The starting design, a 122-residue nanobody, lay across a mostly helical surface of its target, a lysozyme inhibitor LprI N-terminal domain-containing protein from Pseudoalteromonas. All structures and binding effects described here were computed, not measured.

Target sequence: MLLSINALAQNDEKPCSKGKVLLQLQCLDQAIIDHKRTRQTWLTKLEKEVEIKQNNTGNTQLFLSFQRSKNSFDSYISDNCQWRYLNELPNSQQAALKYKRCELAVIDQQITILKGGY

Starting nanobody, numbered sequentially rather than by an antibody scheme: QLQLVESGGGLVQPGGSLRLSCEASGFIFSLSYMGWYRQAPGKQRELVAFITPDGSTDYADSVKGRFTISRDNAKNTVYLQMNSLRPEDTAIYYCATLGFSSGRYRGFGFYWGKGTPVTVSS

Folding the sequences together gives this model.
Amino acid sequence: MLLSINALAQNDEKPCSKGKVLLQLQCLDQAIIDHKRTRQTWLTKLEKEVEIKQNNTGNTQLFLSFQRSKNSFDSYISDNCQWRYLNELPNSQQAALKYKRCELAVIDQQITILKGGY
Amino acid sequence: QLQLVESGGGLVQPGGSLRLSCEASGFIFSLSYMGWYRQAPGKQRELVAFITPDGSTDYADSVKGRFTISRDNAKNTVYLQMNSLRPEDTAIYYCATLGFSSGRYRGFGFYWGKGTPVTVSS
Repeated sequence: MLLSINALAQNDEKPCSKGKVLLQLQCLDQAIIDHKRTRQTWLTKLEKEVEIKQNNTGNTQLFLSFQRSKNSFDSYISDNCQWRYLNELPNSQQAALKYKRCELAVIDQQITILKGGY
Repeated sequence: QLQLVESGGGLVQPGGSLRLSCEASGFIFSLSYMGWYRQAPGKQRELVAFITPDGSTDYADSVKGRFTISRDNAKNTVYLQMNSLRPEDTAIYYCATLGFSSGRYRGFGFYWGKGTPVTVSS
């Protein structure tokens, strides 16, 4: 017997997609909290390395550019995800789910970038 | 400028009642989701109730029938009426919102209050 299509489809399901909307929201909130903690850990590590490098080279633009990048990311989450919320209205519960799924996905992508050797 | 200020927590005996309030400032409150979360020591935050901009609500199974969430858009306030309290309801209760900031330089987001402690003990 071949592997069922349902087993393969389960690997591609959206995170926190099970149960009623309240349970999905709770799952997404916890995932977002955890992802934000991971992101903050990487930002703190990188900020320290950037500060050391700036002190060693005297290039005052390095730390400022890093800080600007950090602030732009937070603005991007709001801008990129708020239209998804608005697009679901008047279905307010789905609107909240869409926003939180978008937020989780964007934070996950940032963590990948912060870990990378670009 | 963005603030969620919870009040109404305290010490209460089992079977008692408390009413929590959360006043929101700096938001377009009428477009905001409002939720009450709780966190007991050593546990993850739990969403116990939410209310949408259009007034629909839902509750965690552990509090359904005992807790009631409501909102007063004129006062920018969300409430949690907690009846028939049990020791396992002991936690820090947080108000949270998903909504628009009212400032021109601020956007849409999810924000937490500072929390108000509730202890249910004999």

The binder's framework L47 and CDR2 F50 covered target L22 and L25, while its D58 and D61 formed salt bridges with target K20. CDR1 and CDR2 met target S92, Q93 and A96, and CDR3 rested against target Y85 and Y99. Each trial mutated the best binder so far, the parent.

Trial 1 was Y33N+F108Y. Y33 in CDR1 had touched target A96, and F108 in CDR3 target S78, Q82, Y85 and Y99. The variant was predicted to bind about as strongly as the parent and was not kept. N33 hydrogen-bonded to target Y85 and S92, while Y108 only grazed target K36, so a gain may have offset a loss.

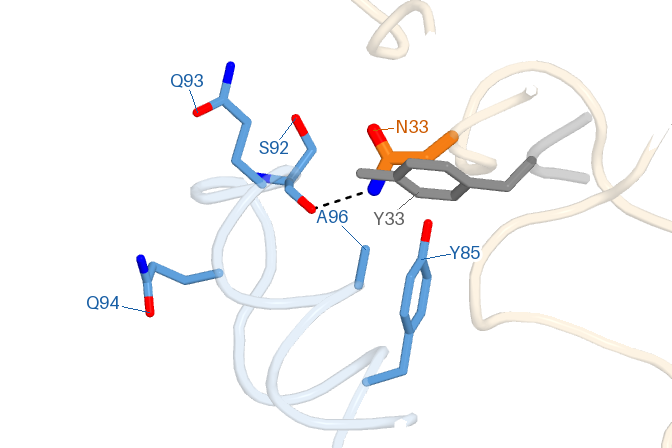
Y33N near target Y85, S92 and A96, with the old side chain gray, the new one orange and target residues blue. Here and below, any dashes link polar atoms that lie close in one sampled model; the discussion ignores those that don't recur across predictions.

In trial 2, Y33L+T52S replaced the tyrosine on target A96 and a CDR2 threonine on target S92. Carrying both, the binder was expected to attach more firmly, and it became the parent. L33 settled against target S92 and Q93, and S52 hydrogen-bonded to that glutamine. The smaller pair perhaps fitted this helix more closely, though neither mutation was tested alone.

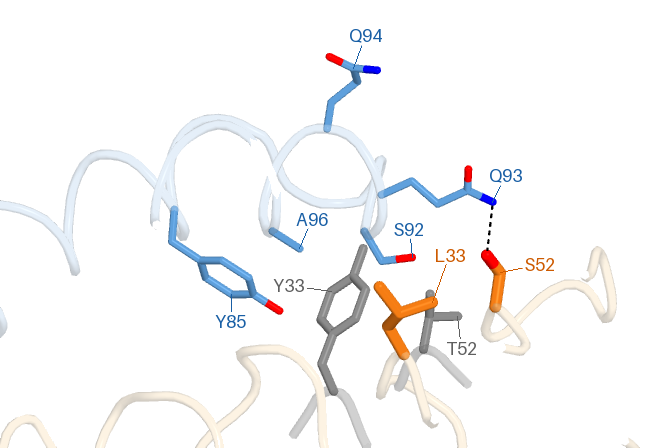
Y33L+T52S near target S92, Q93 and A96.

Trial 3, D58W+F100T, changed the aspartate against target K20 and L22 and a CDR3 phenylalanine that brushed target Y85. In the model, this strongly disfavored complex formation. No reliable placement emerged, but trading a salt bridge for a bulky indole may have contributed.

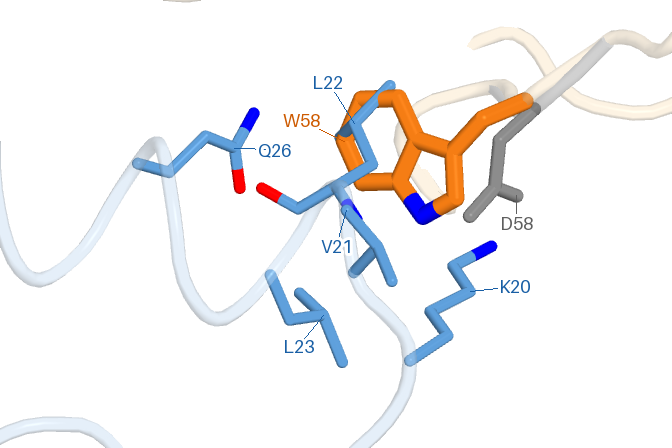
D58W near target K20, V21 and L22, with the variant laid onto the parent's pose.

Trial 4, D58E+L98V, lengthened that aspartate and shortened a CDR3 leucine that skimmed target Y85 and A96. It yielded a predicted tighter binder, the new parent. E58 gave up the salt bridge but hydrogen-bonded to the backbone of target V21 and L22, plausibly because its extra methylene let the carboxylate reach amides exposed at the start of a helix. V98 met target L25, binder F100 lay against target Y85 and Y99, and binder S101 hydrogen-bonded to target E103.

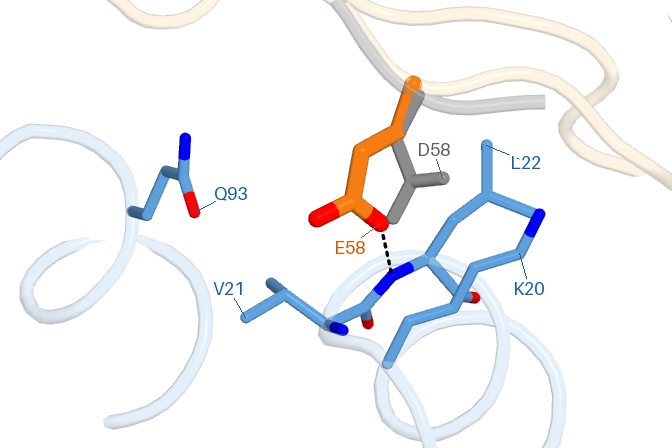
D58E near target K20, V21 and L22.

Trial 5 tested L33F+P53S, where L33 had touched target S92 and Q93, and P53 the same serine. The pair lowered computed binding potency. F33 added target L25 and A96, and S53 hydrogen-bonded to target P90 and S92, but binder S52, V98 and F100 each lost a partner. The ring may have displaced V98 from target L25.

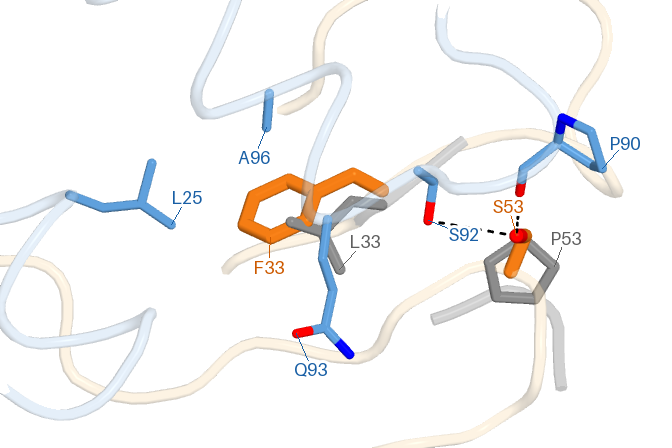
L33F+P53S near target L25, P90, S92 and Q93.

Trial 6, L33S+S101T, altered the same leucine and the serine bonded to target E103. This variant seemed, by prediction, to bind far less strongly than the parent. It could not be placed with confidence, so no contacts explain the drop.

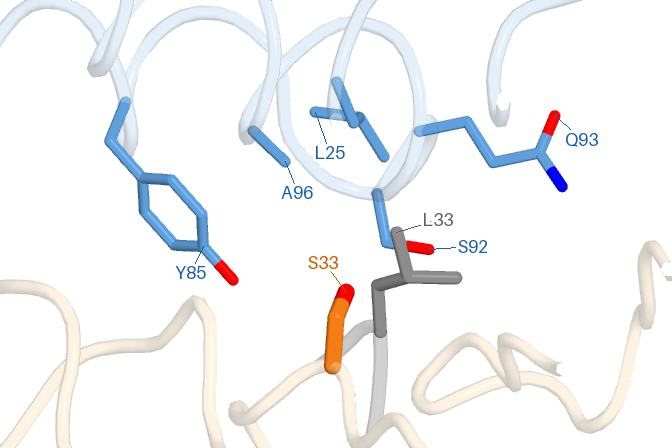
L33S near target S92, Q93 and A96.

Trial 7 revisited those contacts with target S92, Q93 and E103 through L33F+S101G. The variant was predicted to bind much less strongly. Its position was uncertain, though glycine has no hydroxyl to offer target E103 and may have loosened CDR3.

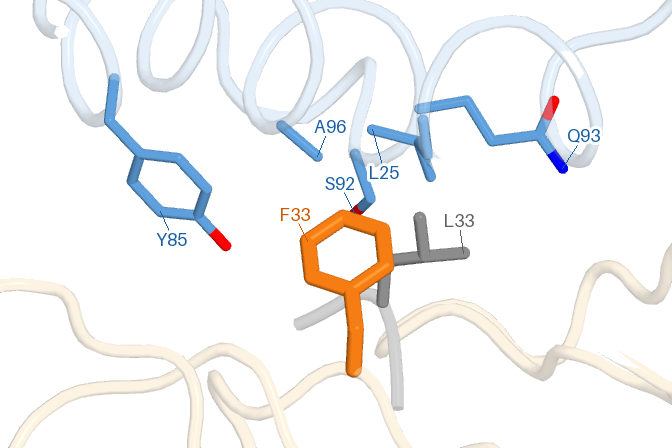
L33F near target L25, S92 and Q93.

In trial 8, V98M+S101G replaced the valine on target L25 and the serine on target E103. With these, the binder was expected to attach far less firmly. M98 lay against target Y85 and Y99 instead, and G101 found no lasting partner, suggesting that CDR3 had lost two useful footholds.

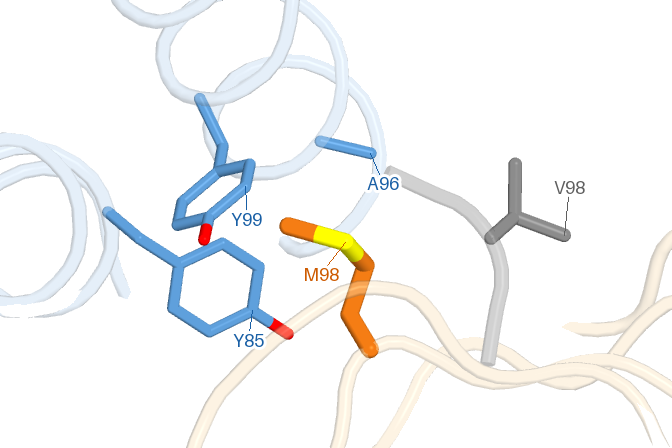
V98M near target Y85, A96 and Y99, with the parent laid onto the variant's pose.

Trial 9 was I28M+G99Y. I28 had only grazed target L89, and G99 target A96, Y99 and K100. The pair was computed to disfavor complex formation. Neither new side chain held a contact, and binder L33 and V98 lost theirs. Perhaps the loop needed glycine's small size or flexibility.

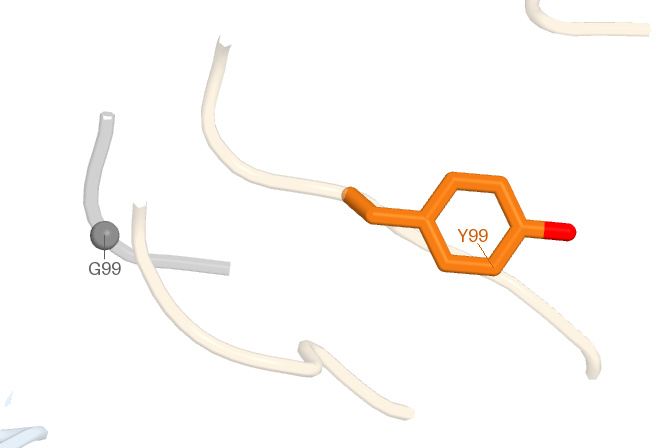
G99Y, with the parent laid onto the variant's pose and no target residue near enough to draw.

Trial 10, I28V+Y59E, changed that isoleucine again, plus a CDR2 tyrosine whose backbone bonded to target K20. It yielded a binder modelled as roughly equivalent, so the parent stayed. V28 had no consistent partner, E59 skimmed target L22, and binder D61 lost its salt bridge to target K20, which therefore looked dispensable.

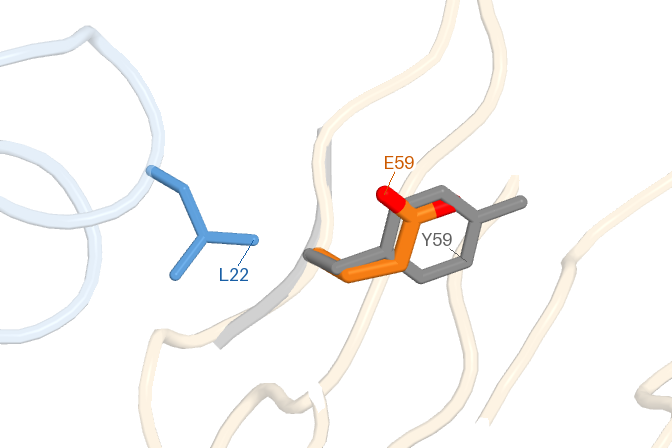
Y59E near target L22.

In trial 11, L33T+V98F replaced the leucine on target S92 and Q93 and the valine on target L25. This rendered the binder far less potent in predicted binding. No dependable complex emerged; threonine may have been too short, or phenylalanine too large.

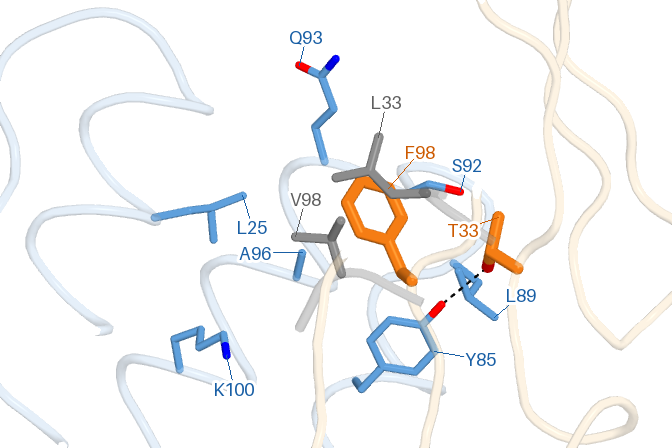
L33T+V98F near target L25, Y85, S92 and Q93.

Trial 12, F50L+S101Y, exchanged the ring spanning target V21, L22, L25 and Q93, and the serine on target E103. Modelling suggested much weaker binding than the parent's. L50 reached only the two target leucines, Y101 made no stable contact, and binder Y59 and D61 let go of target K20. Reduced packing and lost polar bonds could both have mattered.

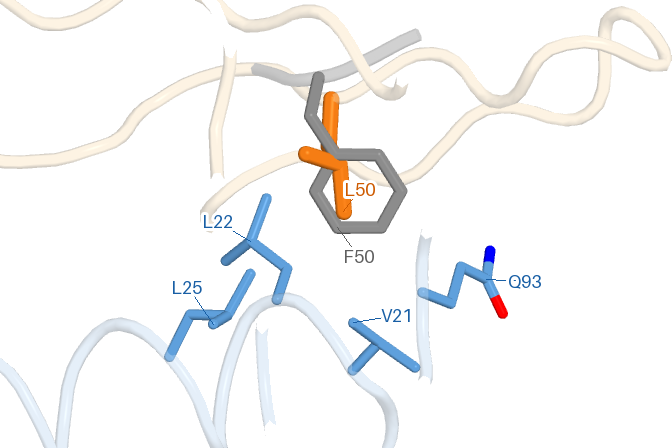
F50L near target V21, L22, L25 and Q93.

Trial 13 was L33F+E58D, at the leucine on target S92 and Q93 and the glutamate on the backbone of target V21 and L22. The variant was predicted to bind far less strongly. D58 traded those backbone bonds for the salt bridge to target K20, while F33 again met target L25 as binder V98 left it. The salt bridge was apparently insufficient compensation.

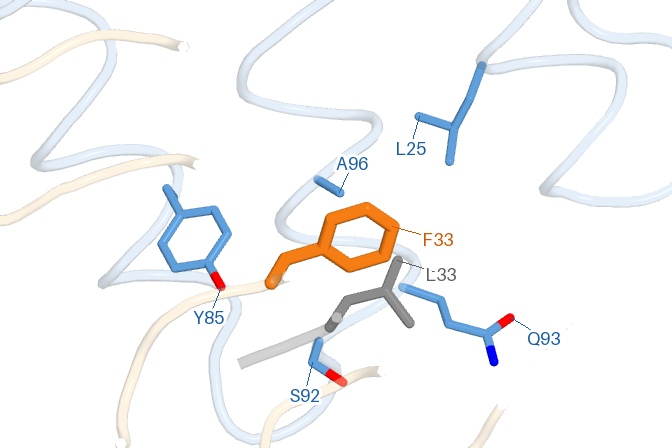
L33F near target L25, Y85 and A96.

Trial 14, S52L+S101G, changed the serines bonded to target Q93 and E103. Carrying both mutations, the binder was expected to attach much less firmly. Its placement was unresolved, but neither replacement could make a side-chain hydrogen bond.

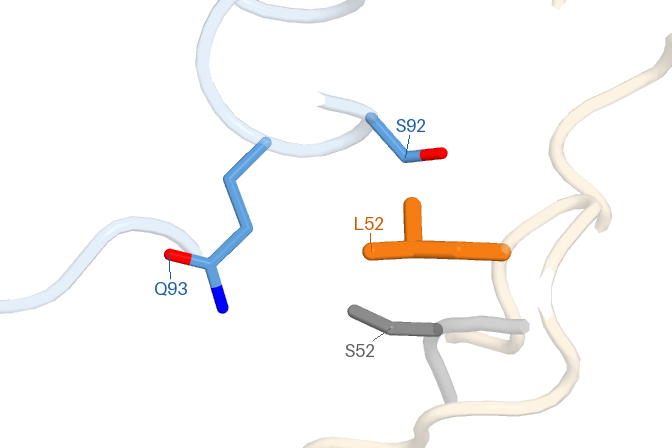
S52L near target S92 and Q93.

In trial 15, P53I+E58S replaced the proline on target S92 and the glutamate at target K20, V21 and L22. The calculation had this disfavoring complex formation. The binder shifted, with I53 against target P90 and S92, and its S101 parted from target E103. S58 only brushed target K20 and L22, presumably too short to reach the backbone.

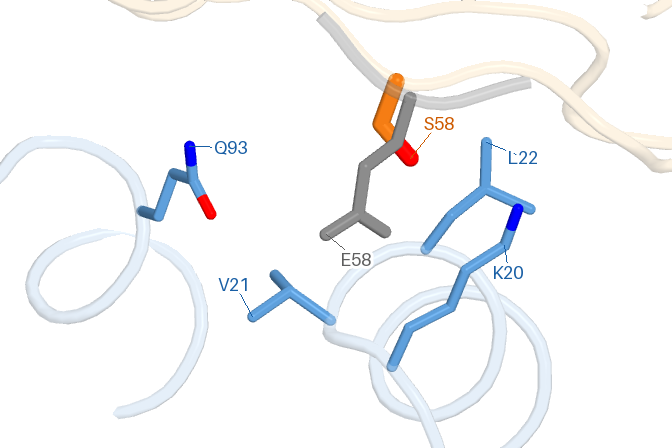
E58S near target K20, V21 and L22.

Trial 16, E58I+Y59F, altered that glutamate and the tyrosine bonded through its backbone to target K20. It yielded a far looser binder by prediction. There was no trustworthy pose, but isoleucine's inability to replace the carboxylate's hydrogen bonds is a plausible cause.

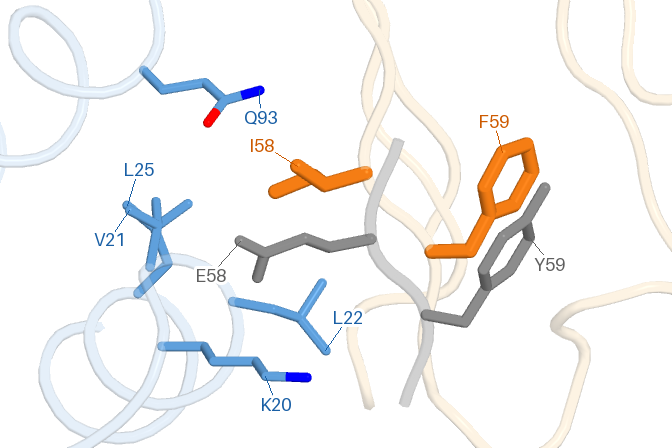
E58I+Y59F near target K20, V21 and L22.

The best design overall came from trial 4 and carried Y33L+T52S+D58E+L98V. It was predicted to bind far better than the start, with moderate confidence in its modelled interface.

Final sequence: QLQLVESGGGLVQPGGSLRLSCEASGFIFSLSLMGWYRQAPGKQRELVAFISPDGSTEYADSVKGRFTISRDNAKNTVYLQMNSLRPEDTAIYYCATVGFSSGRYRGFGFYWGKGTPVTVSS

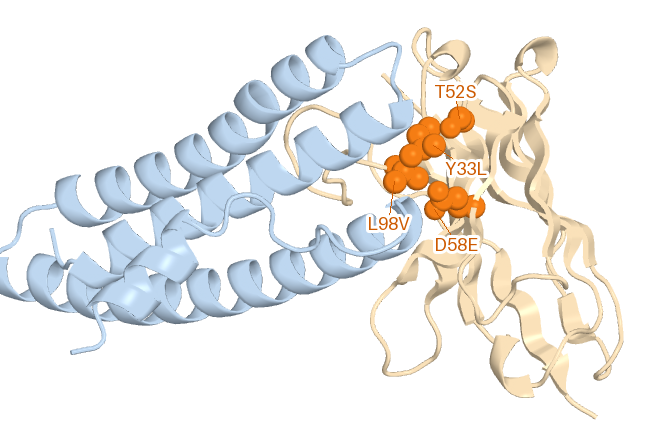
The final complex, with the target pale blue, the binder pale orange and side chains that differ from the start as orange spheres.

The predictions favor a binder that covers the target's hydrophobic V21, L22 and L25 with its own L47, aromatic F50 and compact V98, and lays F100 against target Y85 and Y99. Around target S92 and Q93, they favor a mid-sized aliphatic L33 beside a small polar S52 and P53. They also favor two polar anchors on the binder: E58, long enough to reach the backbone of target V21 and L22, and S101, offering a hydroxyl to target E103.

Because mutations came in pairs, each preference is an inference. With that caution, the predictions argue against phenylalanine, serine or threonine at binder position 33, a smaller residue at 50, bulk at 52, 98 or 99, short or hydrophobic residues at 58, and replacing the serine at 101.